# Residue by Residue: A Nanobody Against a DUF4143 Domain-Containing Protein

The target is a DUF4143 domain-containing protein from unclassified Ketobacter, and the binder is a nanobody. Residues are numbered sequentially along each chain, not by an antibody scheme.

Target sequence: MDQYEVGYVLETDSGFIAMETKLSATVRKSDFRGIERFARHVEQHFHSGILFYDGDHVLPFGEKLWAVPIACMWSGQ

Starting binder sequence: QVQLVESGGGLVQAGDSLRLSCAASGLTGVILAMGWFRQAPGREREFVASIEYNGSTYYGTDSVKGRFAISRDNAKNTMYLQMNSLKPEDTAVYYCAALVRTRSGIFEQYWGQGTQVTVSS

Modelled complex:
Amino acid sequence: MDQYEVGYVLETDSGFIAMETKLSATVRKSDFRGIERFARHVEQHFHSGILFYDGDHVLPFGEKLWAVPIACMWSGQ
Amino acid sequence: QVQLVESGGGLVQAGDSLRLSCAASGLTGVILAMGWFRQAPGREREFVASIEYNGSTYYGTDSVKGRFAISRDNAKNTMYLQMNSLKPEDTAVYYCAALVRTRSGIFEQYWGQGTQVTVSS
């Protein structure tokens, strides 16, 4: 049972990248609660957290937290 | 390996200006956004400013907005922070961060080692 599960977790050589998706054009710091809980669980192995959302801008929400437009998942550039 | 190198920090007097640079190398994809964070002694690291690949800019607090200007040169993969009317409260280590989308579609964040800015009264 994984109480800290997010939508996706990718393990890289630099640590874990946690990802969630929100189908909304607005993002608040509280939308990162699941990612932040996962980050506390893995401690120094946490690399970054990405919240994909239905907006247009790449926005930072903390030291390792970013909101990224959903379109960037498949646009290539 | 992606590396971010900050430069331009130093010791200045209140009212002075400084220009910080952050050069990215070893890229395996496209920088989606870059940003500056700062950490003063005994405080948590705070967001200062960021800029998207398309040039859109964001600032963390009203006290920074209007005094600091973020810009980029995408051809050089370099970001700048022009800091004007510096105050002792701006004293901190300034860190560059970048969010990169790799060619394989992975979103990775990178940090520089930081550059010290000290503003004396």

Structures and outcomes alike are computed, not measured: the effect of each substitution is inferred from a structure prediction model's view of the complex.

1. How is predicted binding affected by leucine in place of Arg101 together with methionine in place of Phe107? Both binder residues sit in CDR3. In the starting design, the Arg101 side chain hydrogen-bonds to the backbone of the target's Cys72 and Met73, while Phe107 packs against the target's Ile50, Phe52, Val68 and Cys72. Negatively: the pair is predicted to bind worse, and the starting design remains the running best. Leu101 finds no lasting contact, and Met107 keeps all of its predecessor's neighbours except Ile50. Leucine's side chain cannot hydrogen-bond, which may be part of the cost.

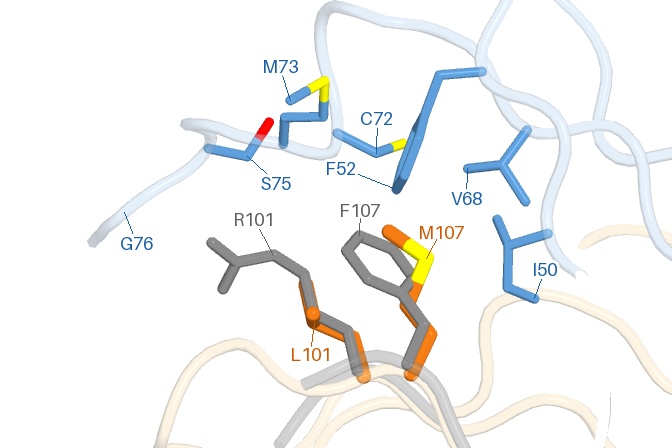
Leucine in place of Arg101 and methionine in place of Phe107, with the old side chains gray, the new ones orange and target residues including Phe52, Val68, Cys72 and Met73 blue. Each close-up shows one of several predicted models, with close polar atoms joined by dashes; the text follows the consensus of the predictions, so the two can differ.

2. Does the variant with tyrosine in place of Ser56 and valine in place of Phe107 represent a predicted improvement in binding to the target? Ser56, in CDR2, only grazes the target's His57; Phe107 has the four neighbours already described. Yes, a plain improvement is predicted, and both substitutions carry forward into the running best. Tyr56 now packs against His57. Val107 keeps Ile50 and Phe52 but gives up Val68 and Cys72, and the binder's Leu32 moves into contact with Cys72. Tyrosine's aromatic ring plausibly covers His57 better than a small serine does, though the trial doesn't separate the two changes.

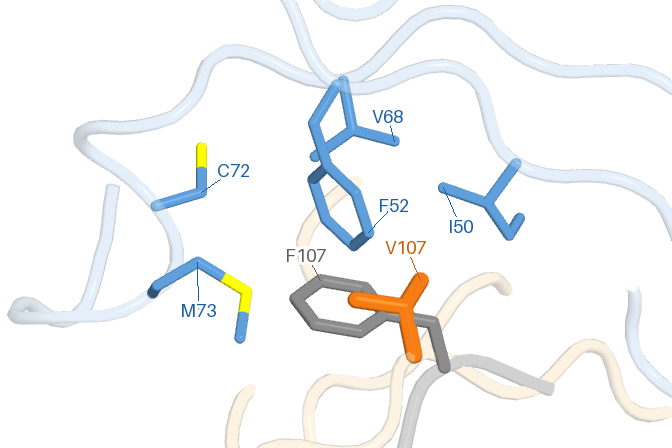
Valine in place of Phe107, shown with the target's Ile50, Phe52, Val68, Cys72 and Met73.

3. State how tryptophan in place of Leu32 and phenylalanine in place of Tyr58 alter the modelled interaction between the binder and the target. Leu32, in CDR1, packs against the target's Cys72; Tyr58, in CDR2, packs against His57 and Leu59. The interaction is greatly diminished in the prediction, so neither substitution is kept. Yet Trp32 touches both Val68 and Cys72, and Phe58 keeps both of its neighbours. The one recorded loss is Val107's contact with Phe52, perhaps because the bulky tryptophan crowds that area. The contacts alone don't account for so large a fall.

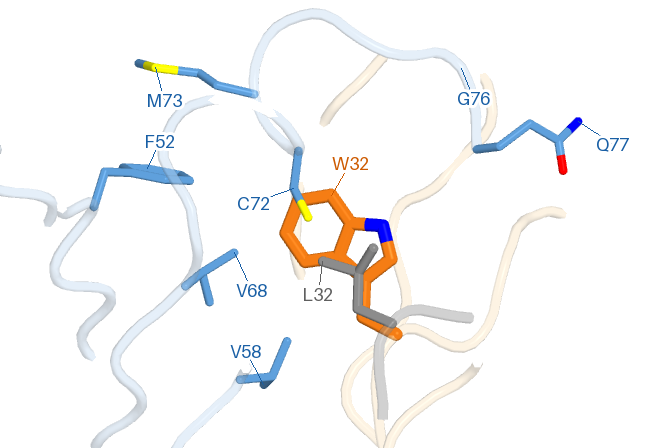
Tryptophan in place of Leu32, shown with target residues including Phe52, Val58, Val68 and Cys72.

4. What's the likely effect of lysine in place of Leu99 together with asparagine in place of Glu108? Both positions are in CDR3: Leu99 packs against the target's Trp66, and Glu108 against Ile17. Likely a large loss in binding, by the prediction, and the running best is unchanged. The model doesn't settle on a placement for this variant, so no new contacts can be described. A charged lysine where a nonpolar leucine lay against Trp66 is a plausible part of the trouble.

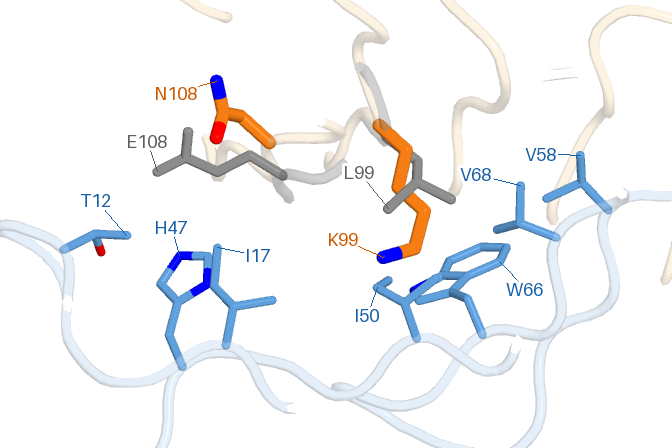
Lysine in place of Leu99 and asparagine in place of Glu108, laid onto the earlier design's pose, with target residues including Ile17, Val58 and Trp66.

5. What is the expected affinity change for the variant with alanine in place of Val30 and aspartate in place of Tyr56? Val30, in CDR1, lies at the edge of the interface with only a slight touch on the target's Gly76; Tyr56 packs against His57. A decrease is expected, and the running best stands. Ala30 remains marginal, near Gly76 and Gln77. Asp56 hydrogen-bonds to His57 but no longer packs on it, which suggests that the bond doesn't make up for the lost aromatic surface.

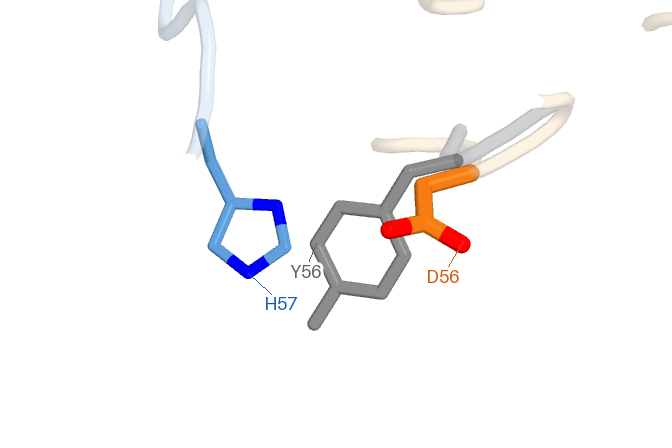
Aspartate in place of Tyr56, shown with the target's His57.

6. Would you be so kind as to tell me whether the variant with phenylalanine in place of Ala33 and methionine in place of Tyr56 is predicted to bind the target more tightly or more loosely than the running best does? Ala33, in CDR1, packs against the target's Val58, and Tyr56 against His57. More loosely, unfortunately, and the running best is retained. Phe33 gains Pro60 and Trp66 while keeping Val58, but Met56 has no stable partner, and the binder's Glu52 loses its packing on Val58. The missing aromatic contact with His57 may outweigh what Phe33 adds.

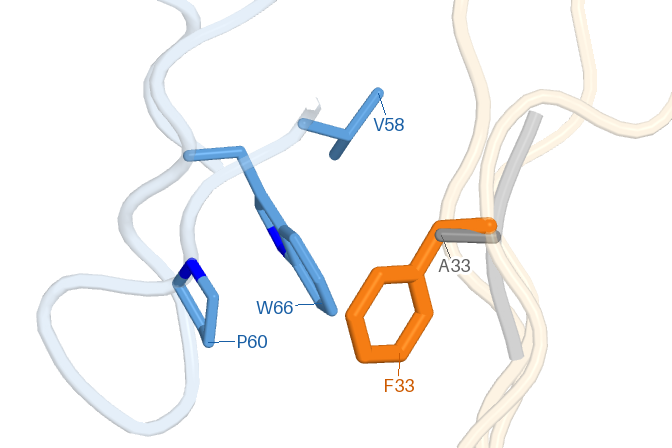
Phenylalanine in place of Ala33, shown with the target's Val58, Pro60 and Trp66.

7. How is predicted binding affected by leucine in place of Arg101 together with phenylalanine in place of Val107? In the running best, the Arg101 side chain hydrogen-bonds to the backbone of the target's Cys72 and Ser75 and packs on Met73; Val107 packs on Ile50 and Phe52. Very negatively, and nothing carries forward. Leu101 merely brushes Cys72. Phe107 regains Val68 and Cys72, but Leu32 loses its own contact with Cys72. The larger side chain may be displacing Leu32, so the extra contacts at 107 come at a price.

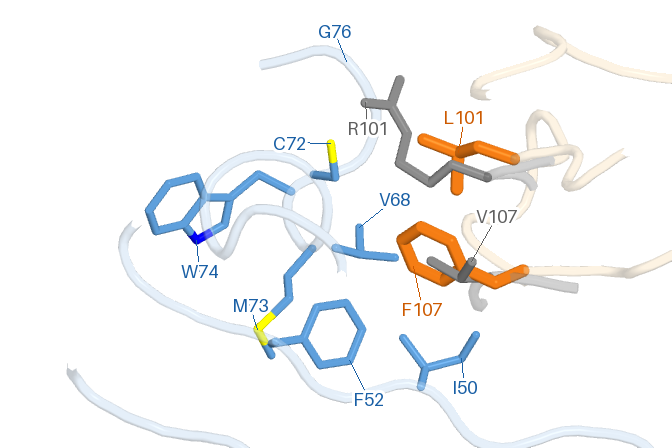
Leucine in place of Arg101 and phenylalanine in place of Val107, shown with target residues including Ile50, Phe52, Val68, Cys72 and Met73.

8. Does the variant with isoleucine in place of Glu52 and leucine in place of Tyr58 represent a predicted improvement in binding to the target? Glu52, in CDR2, hydrogen-bonds to the target's His57 and to the backbone of Val58, and packs on both residues. Tyr58 packs on His57 and Leu59. No, a severe regression is predicted, and the running best is kept. The model finds no dependable placement, so the new contacts are unknown. Isoleucine's side chain cannot form glutamate's hydrogen bonds, a likely contributor.

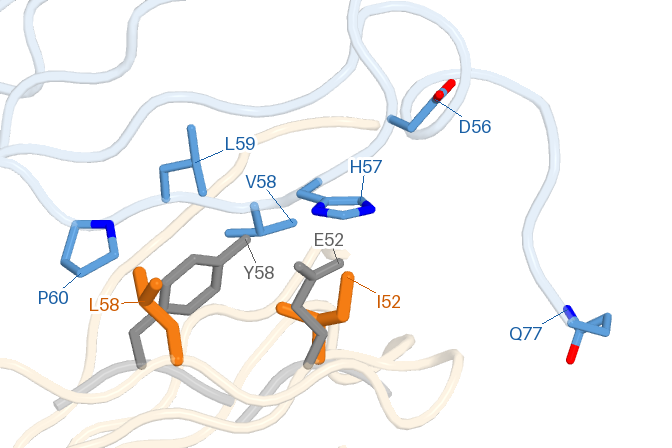
Isoleucine in place of Glu52 and leucine in place of Tyr58, shown with target residues including His57, Val58 and Leu59.

9. State how asparagine in place of Ile31 and histidine in place of Ser50 alter the modelled interaction between the binder and the target. Ile31, in CDR1, has no lasting contact; Ser50, in CDR2, packs against the target's Trp66. The interaction is diminished in the prediction, and the running best is unaltered. Asn31 is as idle as its predecessor. His50 looks busier, with a side-chain hydrogen bond to the backbone of Val58 and packing on Pro60 and Trp66. These contacts don't explain the loss.

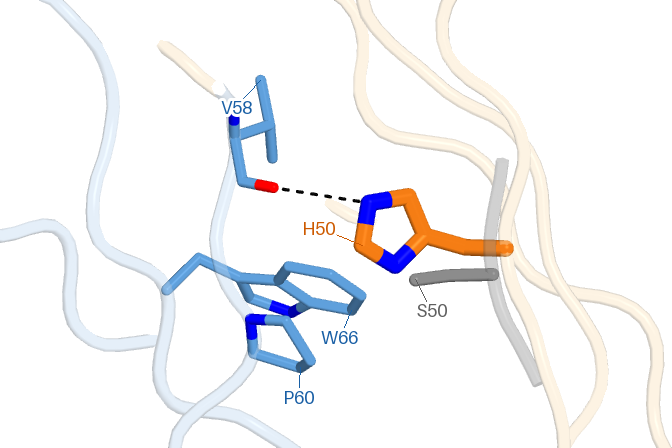
Histidine in place of Ser50, shown with the target's Val58, Pro60 and Trp66.

10. What's the likely effect of valine in place of Leu99 together with methionine in place of Gly105? Leu99 packs against the target's Trp66, and Gly105, also in CDR3, comes only marginally near Met73. Likely no real change in binding, by the prediction; the running best keeps Leu99 and Gly105. Val99 still packs on Trp66, and Met105 now packs on Met73. Valine is smaller than leucine but just as nonpolar, which may be why the exchange is tolerated.

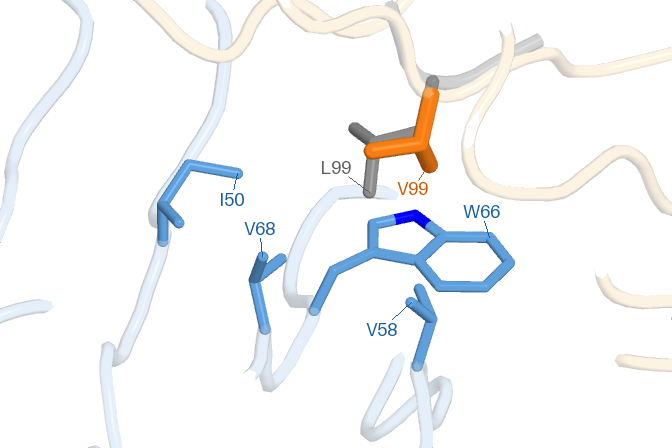
Valine in place of Leu99, shown with the target's Ile50, Val58, Trp66 and Val68.

11. What is the expected affinity change for the variant with glutamine in place of Val30 and isoleucine in place of Gln109? Val30 has its slight touch on the target's Gly76. Gln109, in CDR3, hydrogen-bonds through its backbone to His47 and through its side chain to the backbone of Glu63, and packs on Trp66. A decrease is expected, so both residues stay as they are. Ile109 keeps the backbone bond and packs on Ser48, Lys64 and Trp66, but it loses the bond to Glu63, which a nonpolar side chain cannot replace. Gln30 makes only a faint contact with Gln77.

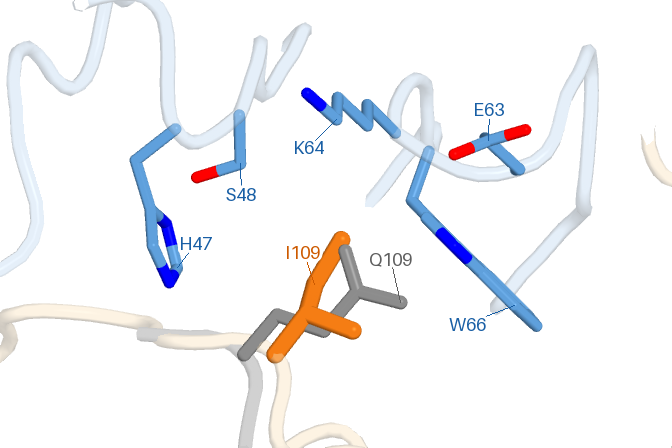
Isoleucine in place of Gln109, shown with the target's His47, Ser48, Glu63, Lys64 and Trp66.

12. Would you be so kind as to tell me whether the variant with proline in place of Leu32 and serine in place of Tyr56 is predicted to bind the target more tightly or more loosely than the running best does? Leu32 packs on the target's Cys72, and Tyr56 on His57. Far more loosely, unfortunately, and the running best persists. Pro32 leaves Cys72 and just reaches Val58, while Ser56 only skims His57. Two packing contacts weaken at once, a reasonable explanation, though their shares can't be told apart.

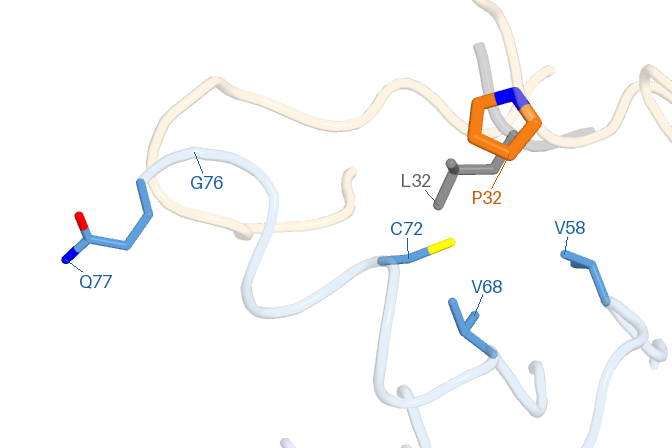
Proline in place of Leu32, shown with target residues including Val58, Val68 and Cys72.

13. How is predicted binding affected by glycine in place of Tyr53 together with tyrosine in place of Gln109? Tyr53, in CDR2, packs on the target's Gln77; Gln109 has the bonds and packing described earlier. Positively: a plain gain is predicted, and both substitutions join the running best. Gly53 touches nothing. Tyr109 keeps the backbone bond to His47 and the side-chain bond to the backbone of Glu63, adds a hydrogen bond to Trp66, and packs on Ser48, Lys64 and Trp66. Tyrosine offers both an aromatic ring and a polar hydroxyl, which may suit this mixed surface.

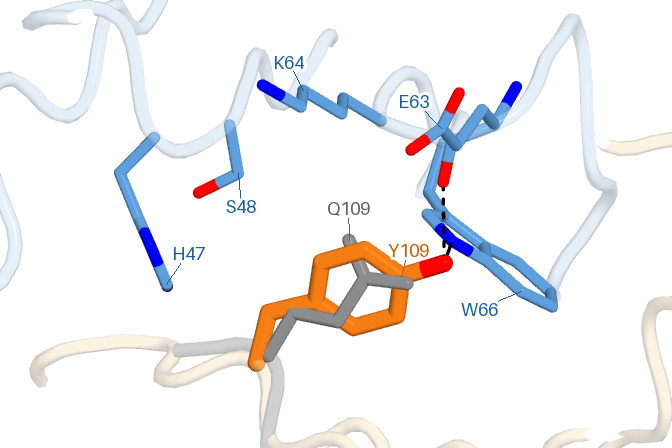
Tyrosine in place of Gln109, shown with the target's His47, Ser48, Glu63, Lys64 and Trp66.

14. Does the variant with threonine in place of Tyr56 and isoleucine in place of Val107 represent a predicted improvement in binding to the target? Tyr56 packs on the target's His57, and Val107 on Ile50, Phe52 and Met73. No, a regression is predicted, and the running best holds. Thr56 hardly reaches His57. Ile107 keeps Ile50 and Phe52 but not Met73, and the binder's Ile106 also loses its contact with Leu10. The small threonine's weak cover of His57 is one plausible cause.

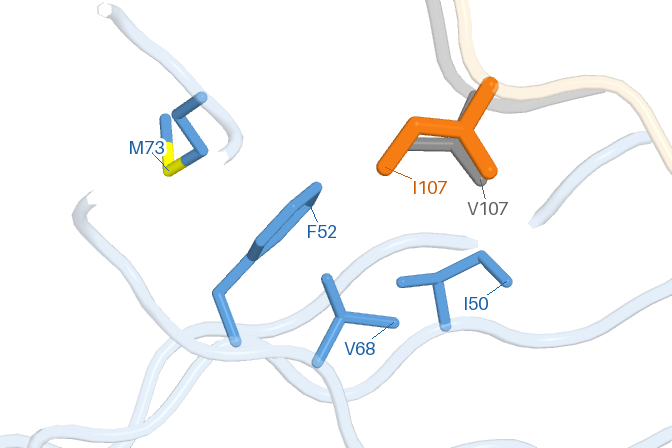
Isoleucine in place of Val107, shown with the target's Ile50, Phe52, Val68 and Met73.

15. State how isoleucine in place of Leu99 and lysine in place of Ile106 alter the modelled interaction between the binder and the target. Leu99 packs on the target's Trp66, and Ile106, in CDR3, on Leu10. The interaction is greatly diminished in the prediction, and neither substitution is adopted. Ile99 still packs on Trp66, but Lys106 abandons Leu10 for a glancing contact with Met73. A charged side chain is a poor match for nonpolar Leu10, a likely part of the loss.

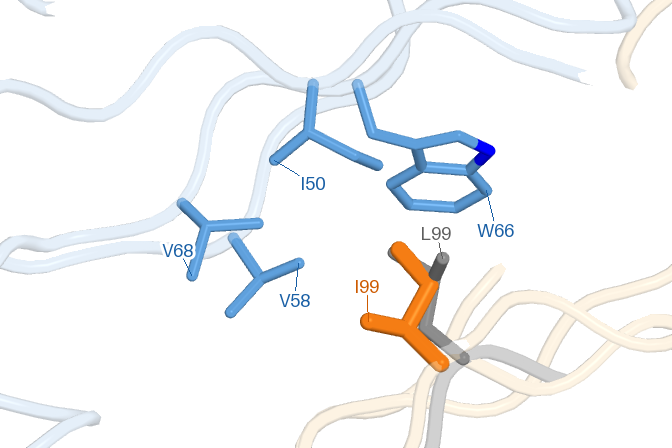
Isoleucine in place of Leu99, shown with the target's Ile50, Val58, Trp66 and Val68.

16. What's the likely effect of glycine in place of Arg101 together with phenylalanine in place of Glu108? The Arg101 side chain hydrogen-bonds to the backbone of the target's Cys72 and packs on Met73; in the running best, Glu108 has no lasting contact. Likely a plain gain in binding, by the prediction, and both substitutions enter the running best. Gly101 gives up its predecessor's contacts, while Phe108 packs on Leu10 and Ile17. A large nonpolar ring suits those two side chains, and this may more than repay the loss at 101.

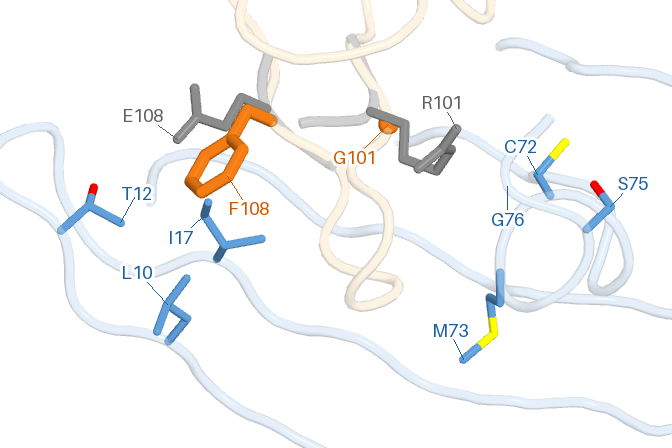
Glycine in place of Arg101 and phenylalanine in place of Glu108, shown with target residues including Leu10, Ile17, Cys72 and Met73.

17. What is the expected affinity change for the variant with histidine in place of Val30 and histidine in place of Glu52? Val30 lies loosely near the target's Gly76 and Gln77; Glu52 hydrogen-bonds to His57 and to the backbone of Val58, and packs on both. A large decrease is expected, and the running best is unchanged. With no reliable placement, the new contacts can't be read. Histidine lacks glutamate's negative charge, which may matter beside His57.

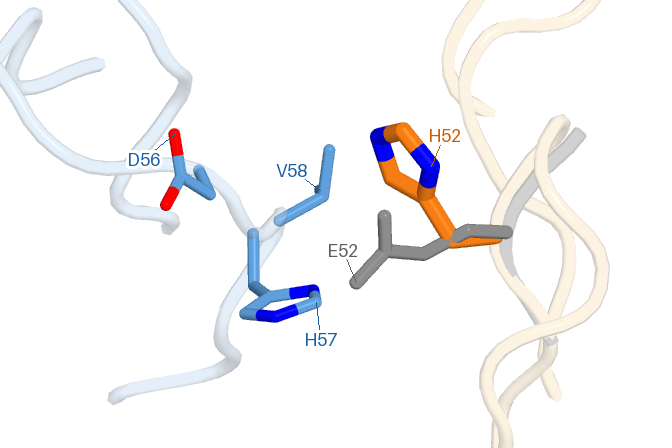
Histidine in place of Glu52, laid onto the earlier design's pose, with the target's Asp56, His57 and Val58.

The overall best is therefore the design reached with Gly101 and Phe108. It also carries Gly53, Tyr56, Val107 and Tyr109, and is predicted to bind far better than the starting design.

Final binder sequence: QVQLVESGGGLVQAGDSLRLSCAASGLTGVILAMGWFRQAPGREREFVASIEGNGYTYYGTDSVKGRFAISRDNAKNTMYLQMNSLKPEDTAVYYCAALVGTRSGIVFYYWGQGTQVTVSS

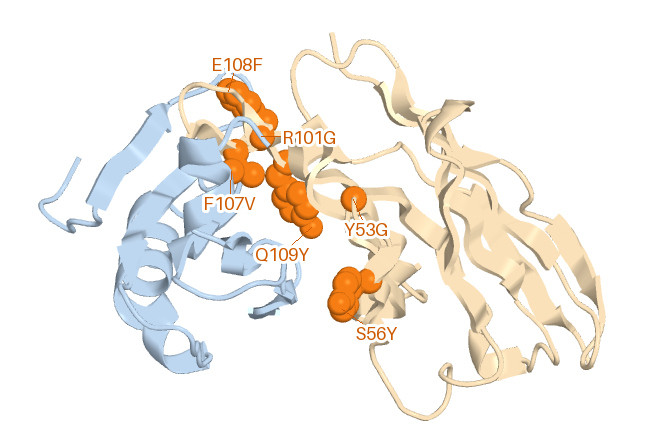
The whole final complex, with the target pale blue, the binder pale orange and the side chains that differ from the start shown as orange spheres.

What does this target want from a binder? The predictions favor an aromatic residue at 56, against His57: tyrosine arrives with a gain, and aspartate, methionine, serine and threonine all accompany losses, though always alongside another change. They favor tyrosine at 109, where packing on Trp66 combines with hydrogen bonds around His47 and Glu63; isoleucine packs there but comes with a loss.

Nonpolar side chains suit the rest of CDR3. Position 99 needs one against Trp66, with leucine or valine the safer choices, since isoleucine is tested only beside a damaging partner. Isoleucine at 106 and phenylalanine at 108 cover Leu10 and Ile17. Valine at 107 fits Ile50 and Phe52, and larger replacements there bring no gain. Lysine at 99 or 106 is best avoided.

In CDR2, Glu52 looks worth preserving for its bonds to His57 and Val58, as both variants lacking it fall far. In CDR1, Leu32 also looks worth keeping, since tryptophan and proline each accompany large losses. Arg101 is less clear: leucine there goes with losses, yet glycine is accepted alongside Phe108. Because every trial pairs two substitutions, these remain leanings rather than isolated effects, and a longer list of contacts doesn't by itself promise a better prediction.